Engineer: The target is a DUF4440 domain-containing protein from Erythrobacteraceae: MQSYNAGDAEAAARHYAPDAFVFIPGQELRTGRDEIRANISRFMADPNFALAYENERLDVAASNDLAYSRGLLTVSYTDPATDAVRTIQSHYLLVMRRDPNDGWQVVQDISF

The starting design is a 71-residue minibinder: MRRRRRRDYRLKARPPDGTITIYYLDEDTGEITAKRISRANPNPEPEILDKDSLEYNLYFFRFELLILAQQ

Co-folded model of the target and the binder:
């Protein structure tokens, strides 16, 4: 038996810069890889958690070191109050920065 | 008990100019291909993304989250 899920959350968290922020309305601001990994692990534990993205805009600075992606986000999750699946449609803004050593990383991950 | 299924994972981009790009992940290699569909090119050749590019890194990140969300 493999400890597959713990490794996957750690790998996904490495896409974030060490100084990254995750902002979700109604939740505490998450900063840094430890808090972000914990949040990834939490939604992995919910069998009803699902994400769908549709990119509407992707722009990169002429300096090739800063970019953003904006679009639509659909999230499904288990409502802890009712145990029913809830689905929310929202918008996202993802800001990425290119690090000379580590490549492109997410620095802002904002839902609205 | 549970049946394991290989899933074909797809993501798309739909900018206002009417172009649709569909991205496919090869889970075994980490390779991402893109089909860029437009009225001028409705049957495009698949394009392999450069792993150092912004586009590859953005969509690989999204594919990872998508796969984790479906486990």

Where does it sit?

Analyst: The binder's helix lies against target strands carrying Y53, L58, L94, M96 and W104, and helices carrying H15 and M44. Binder A13 and R14 run beside target E54 and N55. All structures and outcomes here are computed predictions, not measurements.

Engineer: The first trial is P15M. This binder loop proline grazes target N55 and E56. Is binding tighter or looser?

Analyst: Neither, by prediction. Methionine grazes the same pair, apparently adding little. The start remains the working design.

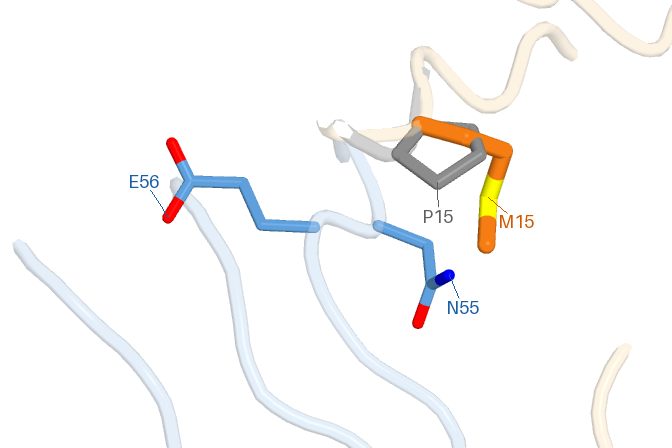
P15M beside target N55 and E56, with the old side chain gray, the new one orange and target residues blue. Here and below, any dashes link polar atoms that lie close in one sampled model; the text counts only contacts that most of the models share.

Engineer: Helix residue L65 lightly contacts target A12, F43, L51 and Y53. Does L65G make a better binder?

Analyst: A worse one is predicted, with no reliable placement on the target. Glycine probably leaves a hollow among those groups and loosens the helix.

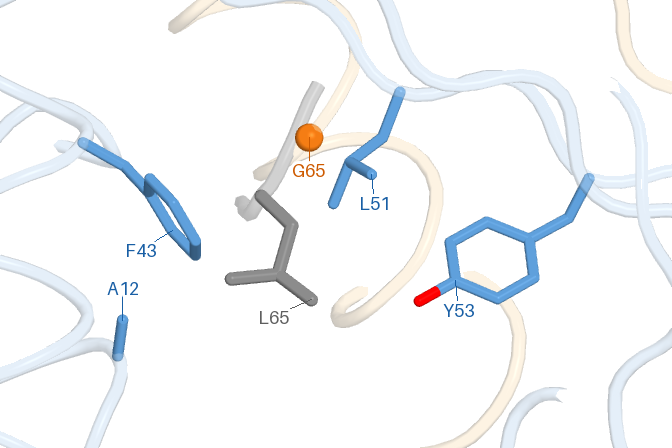
L65G with target A12, F43, L51 and Y53.

Engineer: L11, on the binder's strand, brushes target Y53. What does L11F do to complex formation?

Analyst: It is predicted to be disfavoured, and no convincing arrangement emerges. The ring may be too bulky here.

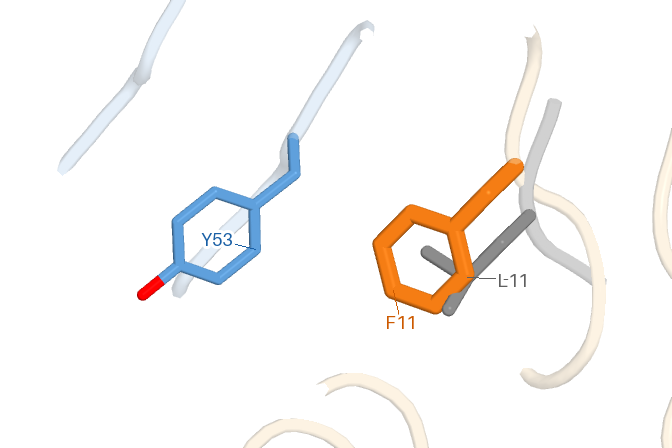
L11F beside target Y53.

Engineer: On the same strand, A13 rests against target N55. Does A13G tighten or loosen binding?

Analyst: Predicted binding is looser, and the binder's position becomes uncertain. Glycine removes the methyl group and may make the strand too flexible to pair with the target.

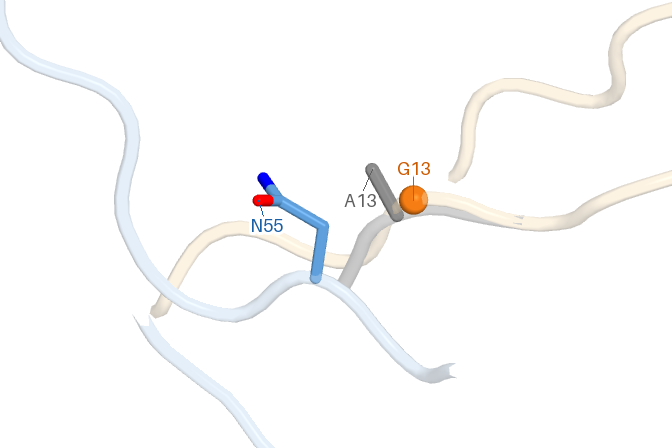
A13G beside target N55.

Engineer: Helix residue L54 nestles among target L58, V60, A67, M96 and W104. Is L54H an improvement?

Analyst: No, it is modelled as worse, without a dependable binding geometry. A polar ring likely suits this greasy pocket poorly.

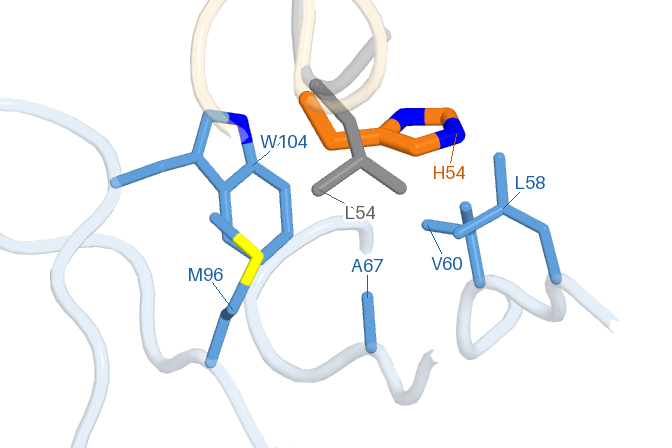
L54H among target L58, V60, A67, M96 and W104.

Engineer: L66, also on the helix, just reaches target L51. How does L66Q affect the complex?

Analyst: Formation is predicted to be favoured. Glutamine hydrogen-bonds to the backbone of target L51, and its slender, flexible side chain may fit this strand better. L66Q enters the working design.

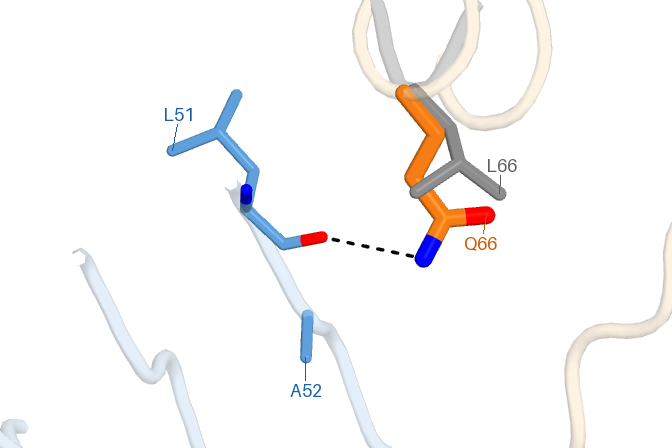
L66Q near target L51 and A52.

Engineer: Next is L65I, where leucine skims target A12, Y16, F43, L51 and Y53. Tighter or looser?

Analyst: About the same in the prediction. Isoleucine settles against target I40, F43 and L51, so another hydrophobic shape seems to serve. Leucine stays.

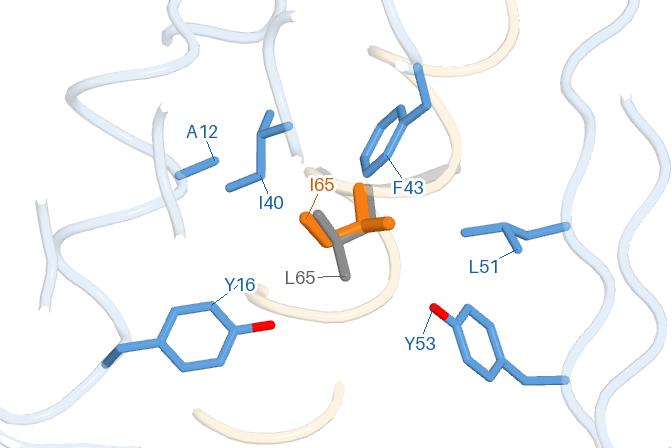
L65I with target A12, Y16, I40, F43, L51 and Y53.

Engineer: Helix residue R62 lies against target Y53 and Y92, with a hydrogen bond to Y53. Does R62Q make a better binder?

Analyst: Yes, a far better one is predicted. Glutamine contacts target Y53 and L94 and hydrogen-bonds to N55 and Y92. Nearby contacts rearrange: binder Y59 meets target N55, while A13 loses that contact and Q66 loses its bond to target L51. A smaller, neutral group is plausibly easier to bury here than arginine's charge. The working design becomes R62Q/L66Q.

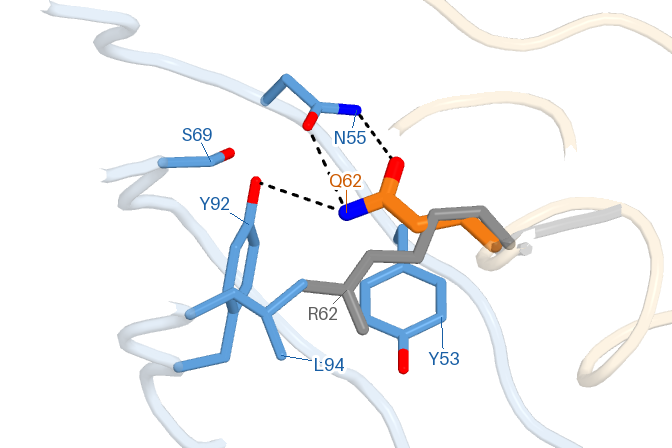
R62Q with target Y53, N55, S69, Y92 and L94.

Engineer: Its neighbour F61 presses against target H15, Y16, L94 and V106. What does F61N do to complex formation?

Analyst: It is predicted to be disfavoured. Asparagine hardly reaches those residues, and although binder L65 gains contact with target I40, the pocket probably misses the large nonpolar ring.

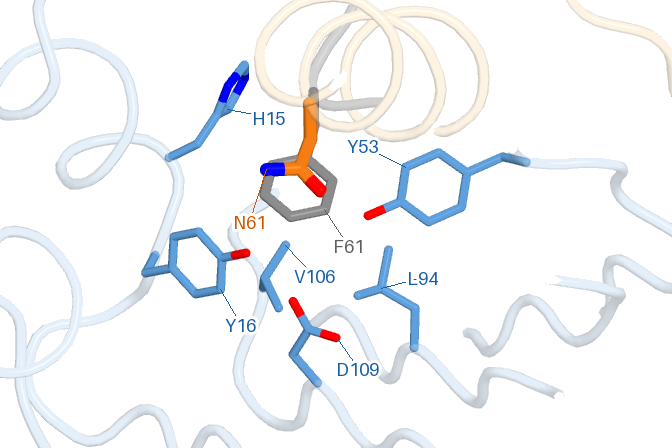
F61N with target H15, Y16, Y53, L94, V106 and D109.

Engineer: Binder loop residue E27 grazes target Y4. Does E27Q change how tightly it binds?

Analyst: Predicted binding is about level. Glutamine makes no lasting contact, suggesting this peripheral charge matters little. E27 stays.

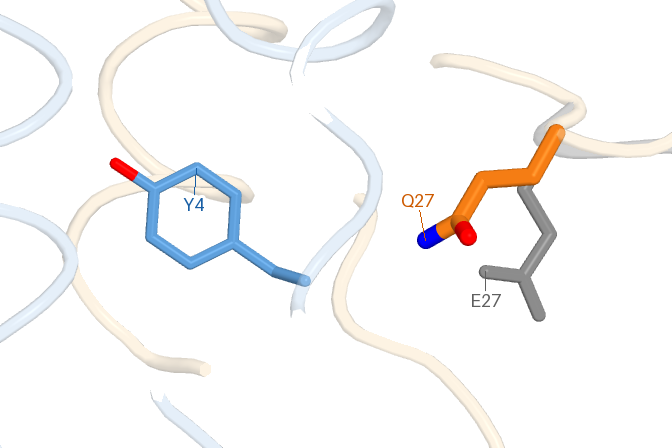
E27Q near target Y4.

Engineer: Is L65N an improvement? The leucine sits loosely among target A12, Y16, I40, F43, L51 and Y53.

Analyst: No, it is expected to bind worse. Asparagine contacts target L51 and hydrogen-bonds to Y53, but that apparently cannot repay placing an amide in mostly hydrophobic surroundings.

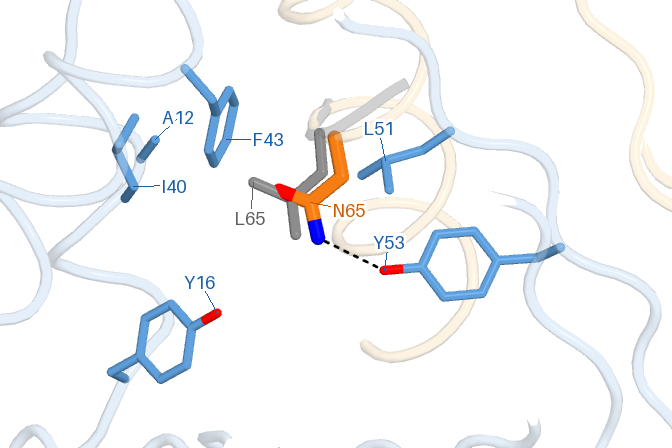
L65N with target A12, Y16, I40, F43, L51 and Y53.

Engineer: F61Y adds a hydroxyl to the ring that meets target H15, Y16, L94 and V106. What happens to the complex?

Analyst: Its formation is predicted to be disfavoured. Tyrosine keeps those contacts and adds hydrogen bonds to target Y16 and D109. Burying the hydroxyl may cost more than the bonds return. With the asparagine result, this suggests a pocket suited to a purely nonpolar ring.

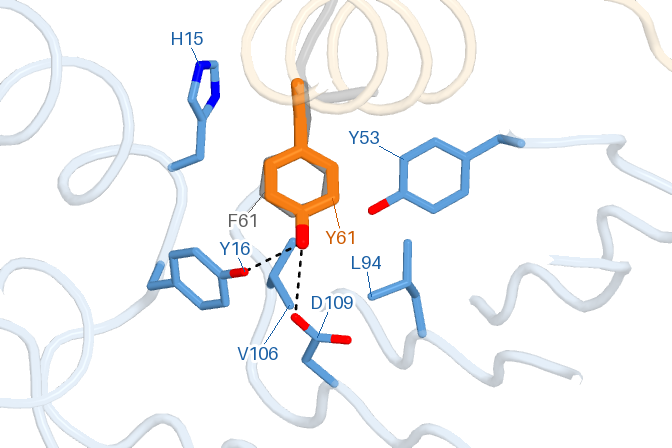
F61Y with target H15, Y16, Y53, L94, V106 and D109.

Engineer: The binder's helix residue L58 touches the target's L58, S69 and M96. Is L58F tighter or looser?

Analyst: Looser, as modelled. The ring also reaches target A67, Y68 and L94, but binder L54 loses target M96, and Q62 loses its bond to target N55. The extra bulk may displace its neighbours.

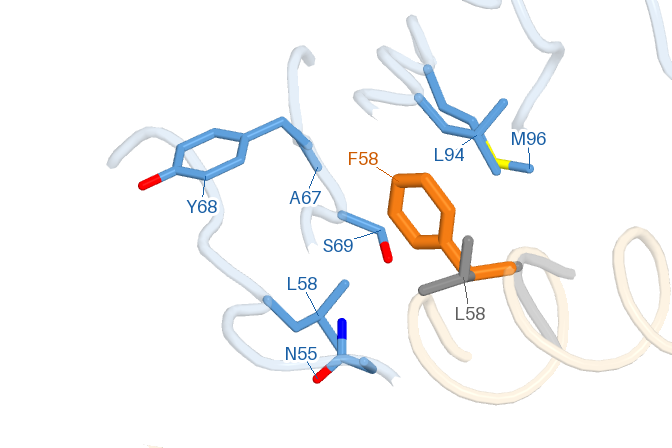
Binder L58F with target N55, L58, A67, Y68, S69, L94 and M96.

Engineer: Strand residue L11 now rests on target Y53. Does L11I make a better binder?

Analyst: Yes, by prediction. Isoleucine only brushes target Y53 and N55, so its own contacts don't explain the gain. However, binder A13 regains target N55 and Y59 hydrogen-bonds to it, while Q66 slips off target L51. Beta-branched residues favour strands, so isoleucine may steady this one without phenylalanine's bulk. L11I joins the working design.

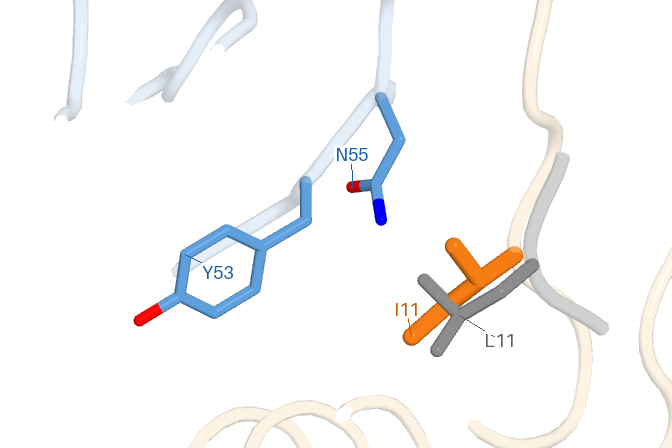
L11I beside target Y53 and N55.

Engineer: Binder loop residue D8 has no persistent target contact. How does D8A affect complex formation?

Analyst: It is predicted to be essentially unaffected. Alanine makes no lasting contact either, and binder Q66 regaining target L51 brings no clear benefit. The change is not kept.

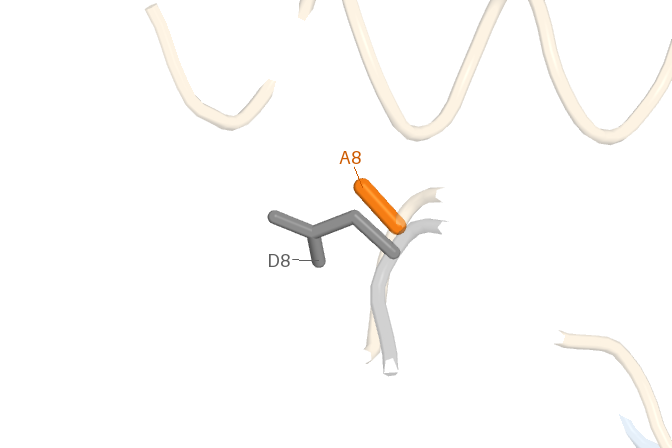
Binder D8A, with no target residue close enough to draw.

Engineer: What about L65M, replacing the leucine that skims target A12, Y16, F43, L51 and Y53?

Analyst: Predicted binding is neither tighter nor looser. Methionine leans on target F43 and L51. Leucine stays, and the position seems to need hydrophobic bulk more than a particular shape.

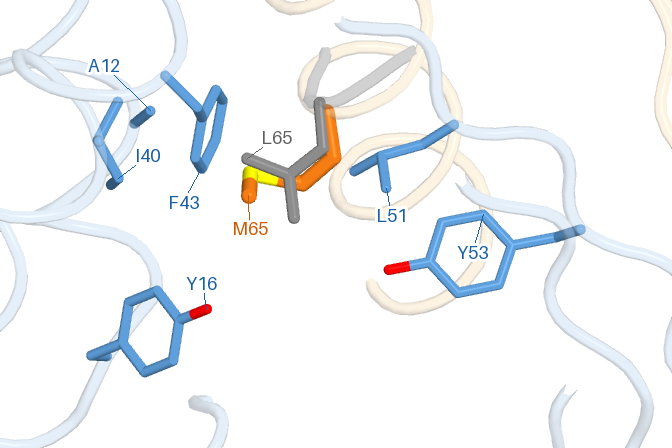
L65M with target A12, Y16, I40, F43, L51 and Y53.

Engineer: Helix residue Y59 lies against target N55 and hydrogen-bonds to it. Is Y59F better?

Analyst: It is modelled as no different. The ring still meets target N55, but both its bond and binder Q62's bond to that residue disappear. Neither appears essential. Tyrosine stays.

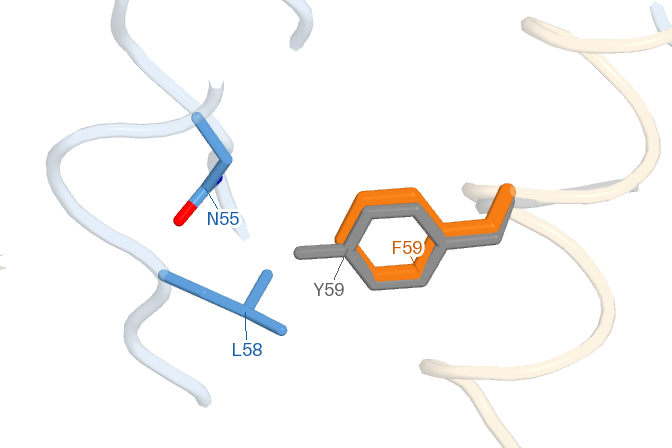
Y59F near target N55 and L58.

Engineer: E64, on the helix, touches target A12 and hydrogen-bonds to H15. What does E64R do to the complex?

Analyst: Formation is predicted to be about equally favourable. Arginine lies along target A11, A12 and H15 and bonds to the A11 backbone. Either charge seems acceptable, and glutamate stays.

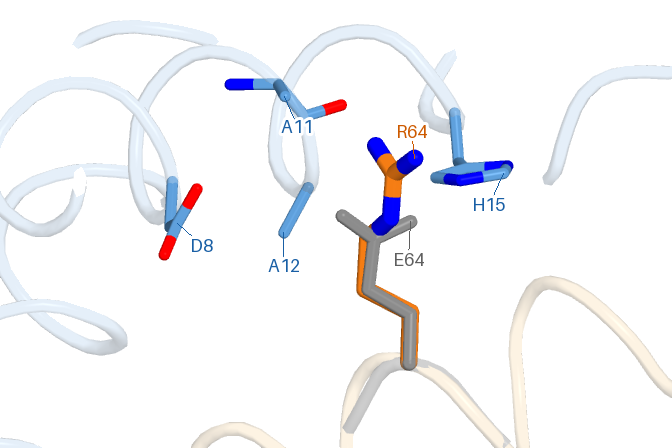
E64R with target D8, A11, A12 and H15.

Engineer: Q66 now contacts target A52 and Y53 and hydrogen-bonds to the Y53 backbone. Is Q66M tighter or looser?

Analyst: About the same, by prediction. Methionine rests on target L51 and Y53 without that bond, and binder Q62 loses its bonds to target N55 and Y92. Packing may compensate, and a long, flexible side chain may matter more than the amide. Glutamine stays.

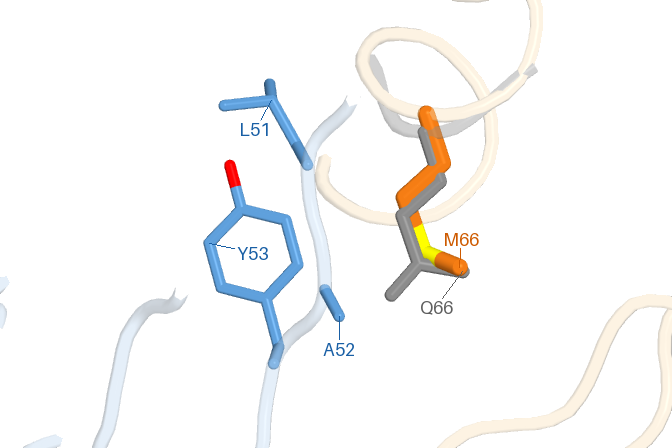
Q66M with target L51, A52 and Y53.

Engineer: Which design comes out best overall?

Analyst: L11I/R62Q/L66Q, which is predicted to bind far better than the start, with a confidently modelled interface: MRRRRRRDYRIKARPPDGTITIYYLDEDTGEITAKRISRANPNPEPEILDKDSLEYNLYFFQFELQILAQQ

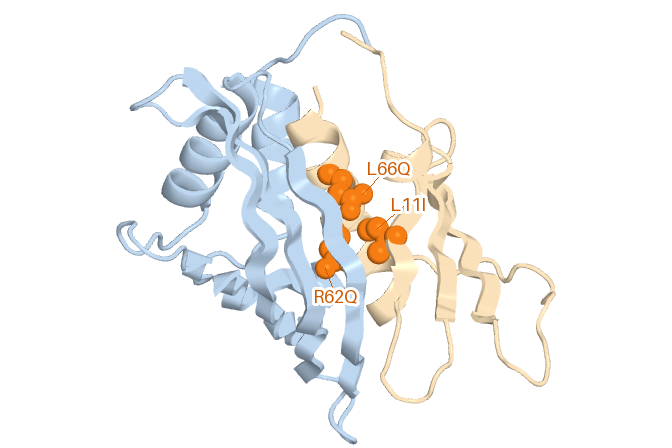
The final complex, with the target pale blue, the binder pale orange and side chains that differ from the start as orange spheres.

Engineer: What does this target want from a binder?

Analyst: The predictions favour a helix with a closely fitted hydrophobic face: binder L54 in the pocket by target V60 and W104, L58 against target M96, and F61 between target H15, Y16, L94 and V106. Position 65 takes leucine, isoleucine or methionine near target F43 and L51.

They favour neutral glutamine over arginine at binder 62, beside target Y53 and Y92, and glutamine or methionine at 66. On the binder's strand, I11 and A13 appear to support backbone pairing with target N55. Binder positions 8, 15, 27, 59 and 64 tolerate the changes tried.

They disfavour glycine at 13 or 65, phenylalanine at 11 or 58, and polar groups at 54, 61 or 65, even where those add hydrogen bonds.